Researcher: The target is cathepsin S from the Bolivian squirrel monkey: LPDSVDWREKGCVTEVKYQGSCGACWAFSAVGALEAQLKLKTGKLVSLSAQNLVDCSEKYGNKGCNGGFMTEAFQYIIDNKGIDSEASYPYKATDQKCQYDSKYRAATCSKYTELPYGREDVLKEAVANKGPVCVGVDASHPSFFLYRSGVYYDPACTQKVNHGVLVIGYGDLNGKEYWLVKNSWGSNFGEQGYIRMARNKGNHCGIASYPSYPEI

The starting design is a 94-residue minibinder: MSEQFNKWFQGKIDEFQEKGLLSEELVEKLTDFNTLMYERLDKLDDLEDVEELREEVEEMFEELEEEFDEDHEELAEEIRGVIKALEEFAREMQ

Predicted complex (target, then binder):
Amino acid sequence: LPDSVDWREKGCVTEVKYQGSCGACWAFSAVGALEAQLKLKTGKLVSLSAQNLVDCSEKYGNKGCNGGFMTEAFQYIIDNKGIDSEASYPYKATDQKCQYDSKYRAATCSKYTELPYGREDVLKEAVANKGPVCVGVDASHPSFFLYRSGVYYDPACTQKVNHGVLVIGYGDLNGKEYWLVKNSWGSNFGEQGYIRMARNKGNHCGIASYPSYPEI
Amino acid sequence: MSEQFNKWFQGKIDEFQEKGLLSEELVEKLTDFNTLMYERLDKLDDLEDVEELREEVEEMFEELEEEFDEDHEELAEEIRGVIKALEEFAREMQ
């Protein structure tokens, strides 16, 4: 496996998004993973509609702005046979009636894979060979909210995940191994909207607790 | 990020309030702290902004500690965590 991966270098990652007051992190994580697969399959990088997921996946157990799961989002896209582009179905940071329109379908999903709990070695292989991977993390710490730069480590972090994000790579900074994570709190968070989180430090913040990725 | 912090800390206030662990005065002071963070977190442009916020948070924490007891240790630790994170933020700017 490569020593480092950054899927931005392959043009597979869209701009950082801003979820605002809506707890839609799971939707942004899910569309981020699928956006990369769309680029790999078609050569086109297109932002996909997190709002489509917020509005339309309730029967899969998702709660819109009150939370959800990336895997349930993928299952919705599979059954629905598509997801609209962000441009056609823009994010409004609120719960709405489902407005999916197959005329504006920008991607499909045929299946998703869940990785074993806590296996950072398996996560590394997936990120290197498959693309960006959806993960949950324990983000509920002042150190996370105030993260600015470097490799994030907080001994108070637990394996109880509460925030959905996207692993788009991995590497090492002066001997400190990290996961390269795309957040959905705008570009003013961390390193232009990204956080490098400690890697191979005992499933730090639960980053390898519940990984998943889609395939078109 | 100020909205995510605000929502997170409001959740802690609500949890403690539901358990009957917060006086009216404590709810008000914790809400004032959360409002300060909401207003300032996205506006930390230079060292002076960070140090000013840290000093205000420390002052609010001193007042909160006068009312805190053993039931509030988690809240105290979270606010100490904010102070520590602001100190590190300031150090990174130097």

Where does it sit?

Modeller: The structures and binding effects we discuss are all computed, with none measured. Binder helix 1 lies against the target's G20 and S21 loop, with Q4, F5 and W8 around target F145. Binder L41 and helix 4 cover target L146, and that helix also reaches target P142, R148 and S149. Each variant is compared with the best design so far, the reference.

Researcher: What does W8Y+A85Q do?

Modeller: Predicted affinity is much lower. Y8 hydrogen-bonds to the target's S140 backbone but lacks tryptophan's contact with P142. The longer Q85 reaches target S143, while binder L86 loses target L146 and binder E92 loses its bond to target S149. Either mutation could be responsible.

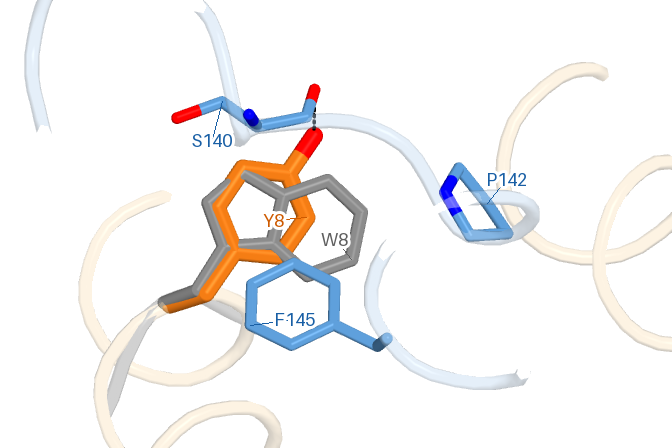
W8Y beside target S140, P142 and F145, with the old side chain gray, the new one orange and target residues blue. Dashes in these pictures mark polar contacts in a single prediction; only those that persist from model to model count as bonds in the text.

Researcher: And V82Y+F89D?

Modeller: This variant has far lower predicted affinity. In the reference, V82 rests on target P142 and F89 on target R148. The variant cannot be placed reliably, so its contacts offer no explanation.

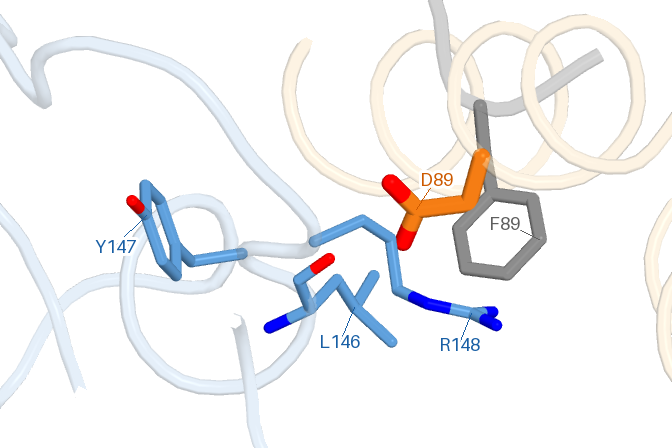
F89D with target L146, Y147 and R148.

Researcher: What about Q4L+F89E?

Modeller: Predicted affinity is again much lower. Leucine keeps target W185 but gives up glutamine's contact with target F145 and its hydrogen bond to the G20 backbone. Binder E3 also loses that loop, and binder L86 loses target L146. E89 forms a salt bridge with target R148, which apparently cannot compensate.

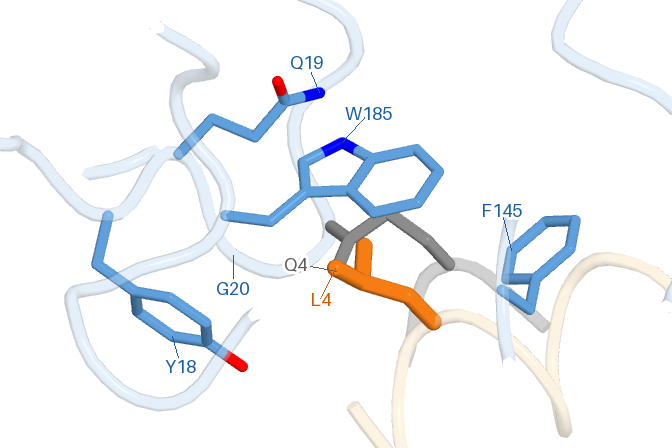
Q4L among target Y18, Q19, G20, F145 and W185.

Researcher: How does F89Y+E92D fare?

Modeller: Predicted affinity is higher, making this the reference. Y89 keeps target R148 and adds L146. D92 retains the hydrogen bond to target S149 and gains a salt bridge with R148, which binder M93 now touches too. An aromatic ring and a nearby carboxylate plausibly suit arginine's long, positively charged side chain, though neither mutation can be credited alone.

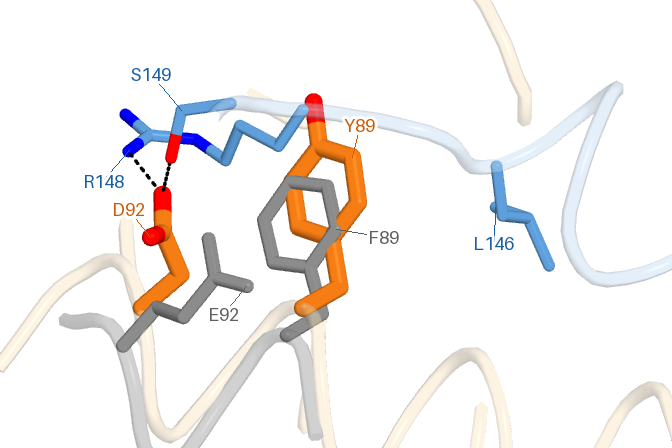
F89Y+E92D beside target L146, R148 and S149.

Researcher: What happens with L44I+A85M?

Modeller: It gives much lower predicted affinity. L44 only grazes target L146, and I44 makes no lasting contact. M85 adds target S143, but binder L86 and Y89 both lose target L146. As with glutamine, a long side chain at 85 may hold its neighbours off the target.

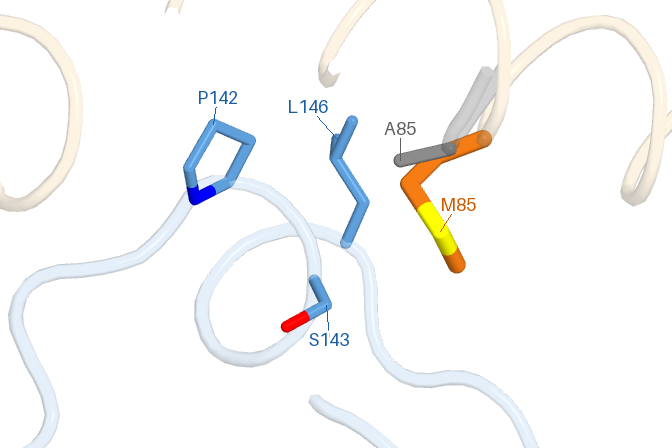
A85M with target P142, S143 and L146.

Researcher: And Q4D+Q10Y?

Modeller: Predicted affinity is far lower, and the binding arrangement is uncertain. Shorter, charged aspartate may be unable to replace Q4 between target G20, F145 and W185. Binder Q10 has no stable target contact in the reference, but its mutation could still contribute.

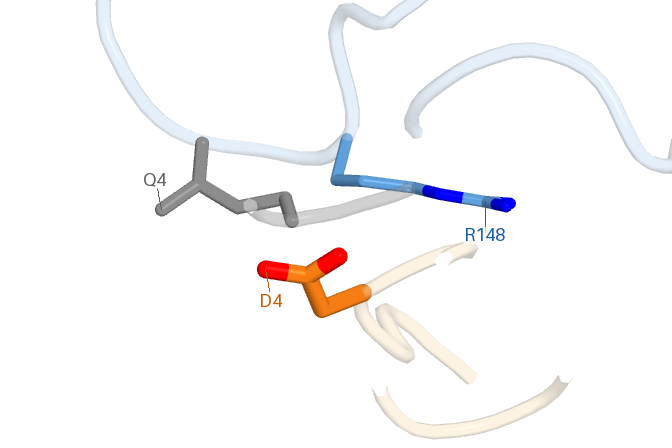
Q4D with target R148, the old binder overlaid on the new pose.

Researcher: What comes of M1P+L41M?

Modeller: The pair has higher predicted affinity and is carried forward. Where M1 touches target W185, P1 touches both W185 and F189. Flexible M41 keeps leucine's contact with target L146 and also reaches F145. Both extend nonpolar contact with aromatic rings, which may explain the gain.

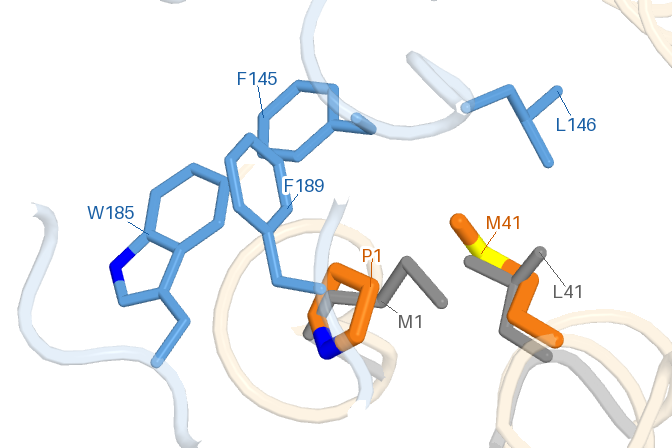
M1P+L41M with target F145, L146, W185 and F189.

Researcher: What does E3V+M41L do?

Modeller: Predicted affinity is about the same, so the reference stays. V3 keeps target S21 but loses G20. Restoring leucine removes the contact between position 41 and target F145, which binder P1 now touches instead. Methionine thus seems dispensable in this combination.

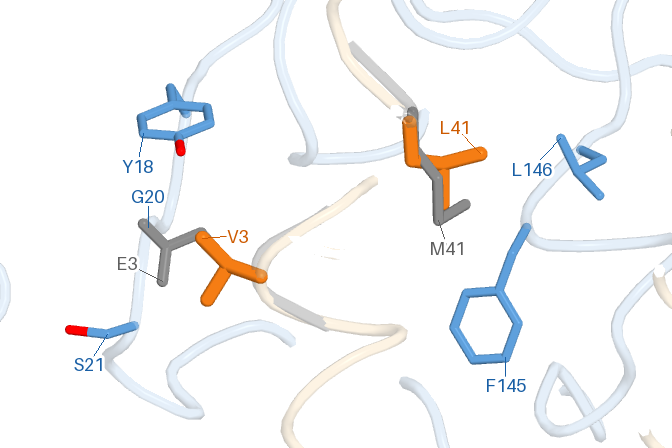
E3V+M41L with target Y18, G20, S21, F145 and L146.

Researcher: How about P1F+G81Y?

Modeller: There is little change in predicted affinity, and neither mutation is kept. F1 adds target N188 to proline's contacts, and Y81 lies against target P142, which glycine scarcely reaches. The added contact brings no evident benefit.

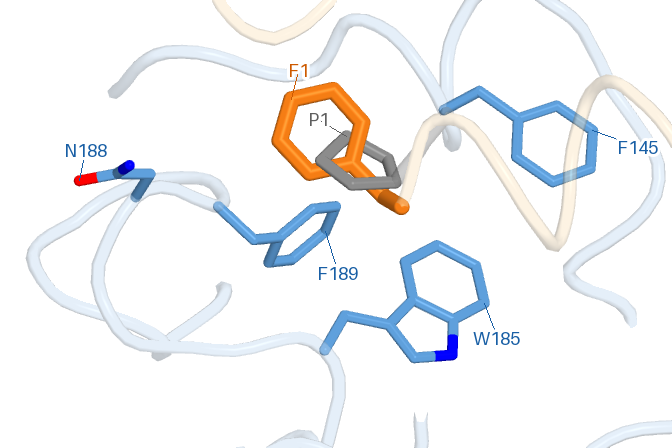
P1F among target F145, W185, N188 and F189.

Researcher: And D46S+D49A+E78I+A85G?

Modeller: Predicted affinity is essentially unchanged, leaving the reference in place. Binder positions 46 and 49 make no persistent target contact before or after, and 78 still just skims target P142. Without alanine's methyl group, G85 hardly meets target L146. Binder P1 gains target F145 as binder Q4 loses it, so small effects may cancel.

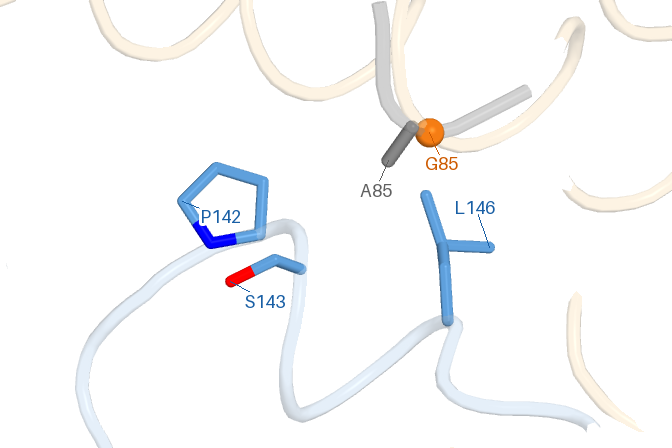
A85G beside target P142, S143 and L146.

Researcher: What about S2G+R54K+E67D+E78I?

Modeller: Predicted affinity is slightly higher, and all four mutations enter the reference. Positions 2, 54 and 67 have no regular target partner in either form, and 78 remains at the fringe of target P142. Binder E3 gains a hydrogen bond to target Y18, while binder D92 loses its packing and salt bridge with target R148. That Y18 bond also appears in variants that do not improve, so the contacts leave this gain unexplained.

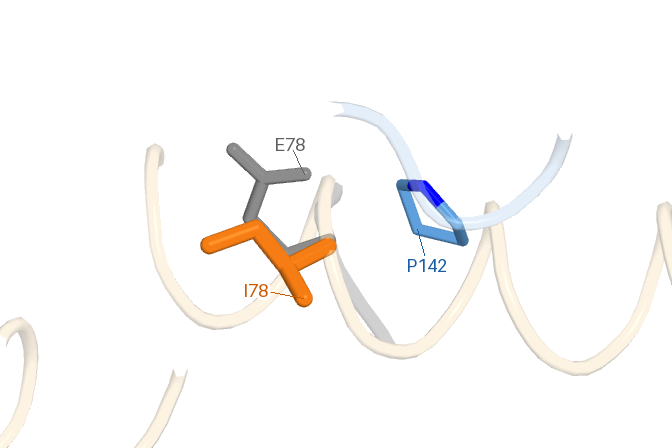
E78I near target P142.

Researcher: How does A85G+E88K compare?

Modeller: With slightly higher predicted affinity, it becomes the reference. G85 largely withdraws from target L146, and K88 brushes target S149 where glutamate has no lasting contact. Binder D92 settles against target R148 again. Helix 4 may sit a little better, but glycine also appears in an earlier neutral variant, so its own contribution is unclear.

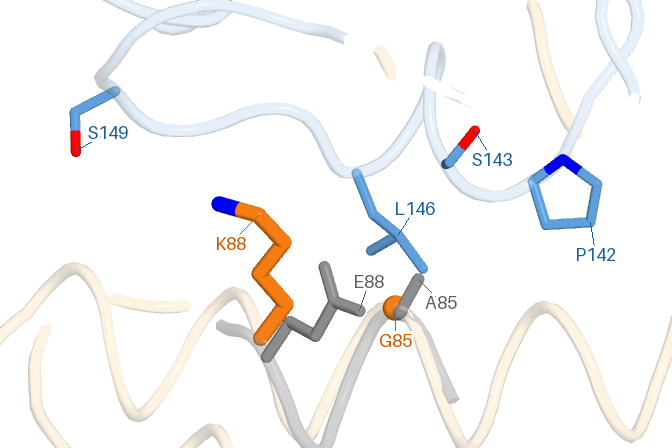
A85G+E88K with target P142, S143, L146 and S149.

Researcher: What does E3V+V82F give?

Modeller: Lower predicted affinity, so the reference holds. Valine's side chain cannot make E3's hydrogen bonds to target Y18 and the S21 backbone. F82 adds target L146 to P142, while binder W8 loses P142 and bonds to target S140. Since E3V is tolerated in an earlier pair, crowding by F82 is plausible, although E3 has more bonds to lose here.

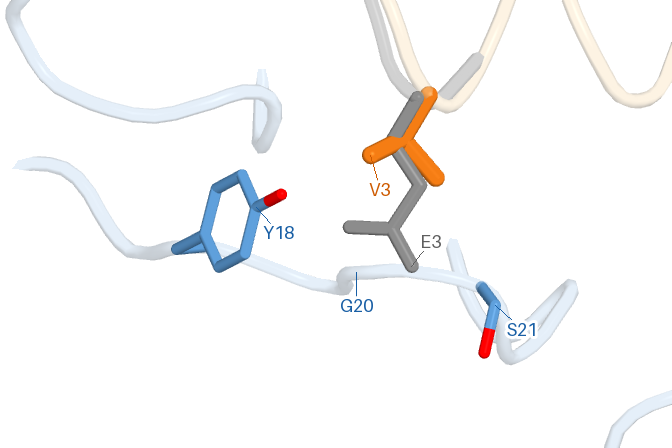
E3V beside target Y18, G20 and S21.

Researcher: And E3F+W8F+G81A+G85Q?

Modeller: Predicted affinity is much lower, and the variant is dropped. F3 lies along target Y18, G20 and S21 without glutamate's hydrogen bonds, and binder K7 loses its bond to that loop. F8 lacks tryptophan's contact with target P142, which A81 now meets. Q85 reaches target S143, and binder L86 again loses target L146. The four effects cannot be separated.

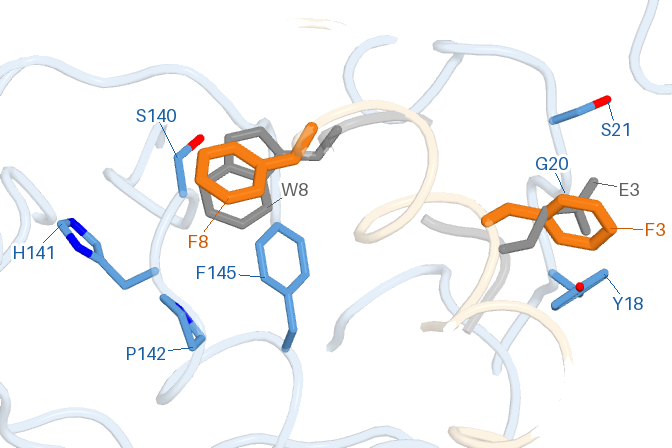
E3F+W8F with target Y18, G20, S21, S140, P142 and F145.

Researcher: Which design is best overall?

Modeller: The reference reached with A85G+E88K, whose predicted affinity is far higher than the start's and whose interface is modelled confidently. It carries M1P+S2G+L41M+R54K+E67D+E78I+A85G+E88K+F89Y+E92D.

Its sequence is: PGEQFNKWFQGKIDEFQEKGLLSEELVEKLTDFNTLMYERMDKLDDLEDVEELKEEVEEMFEELEEDFDEDHEELAEIIRGVIKGLEKYARDMQ

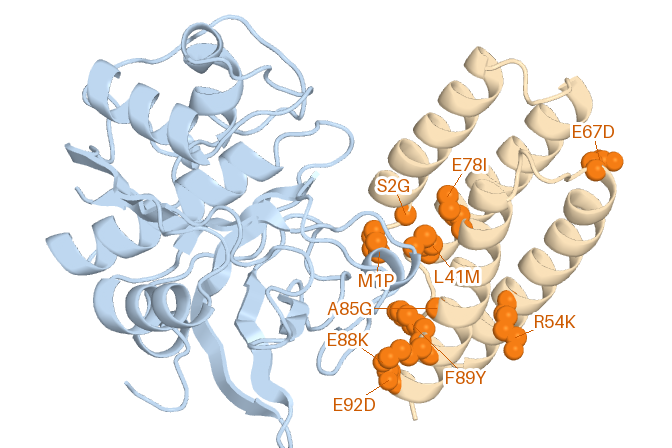
The final complex, with the target pale blue, the binder pale orange and side chains that differ from the start as orange spheres.

Researcher: What does this target want from a binder?

Modeller: The predictions favor nonpolar cover over target P142, F145 and L146, supplied by aromatic F5 and W8 and aliphatic M41, V82 and L86 on the binder. Binder P1 adds target F189, though phenylalanine seems tolerated there, as does leucine at 41.

Polar contacts flank that patch. Binder E3, Q4 and K7 hydrogen-bond to the target loop from Y18 to S21. On the other side, the predictions favor tyrosine at binder 89 with aspartate at 92, joining M93 around target R148, even without a lasting salt bridge.

They also favor alanine or glycine at binder 85. The changes to avoid are long side chains there, aromatics at 82, acids at 89, smaller rings at 8, and leucine or aspartate at 4. Each accompanies lower predicted affinity, but always alongside other mutations, so these preferences remain inferences.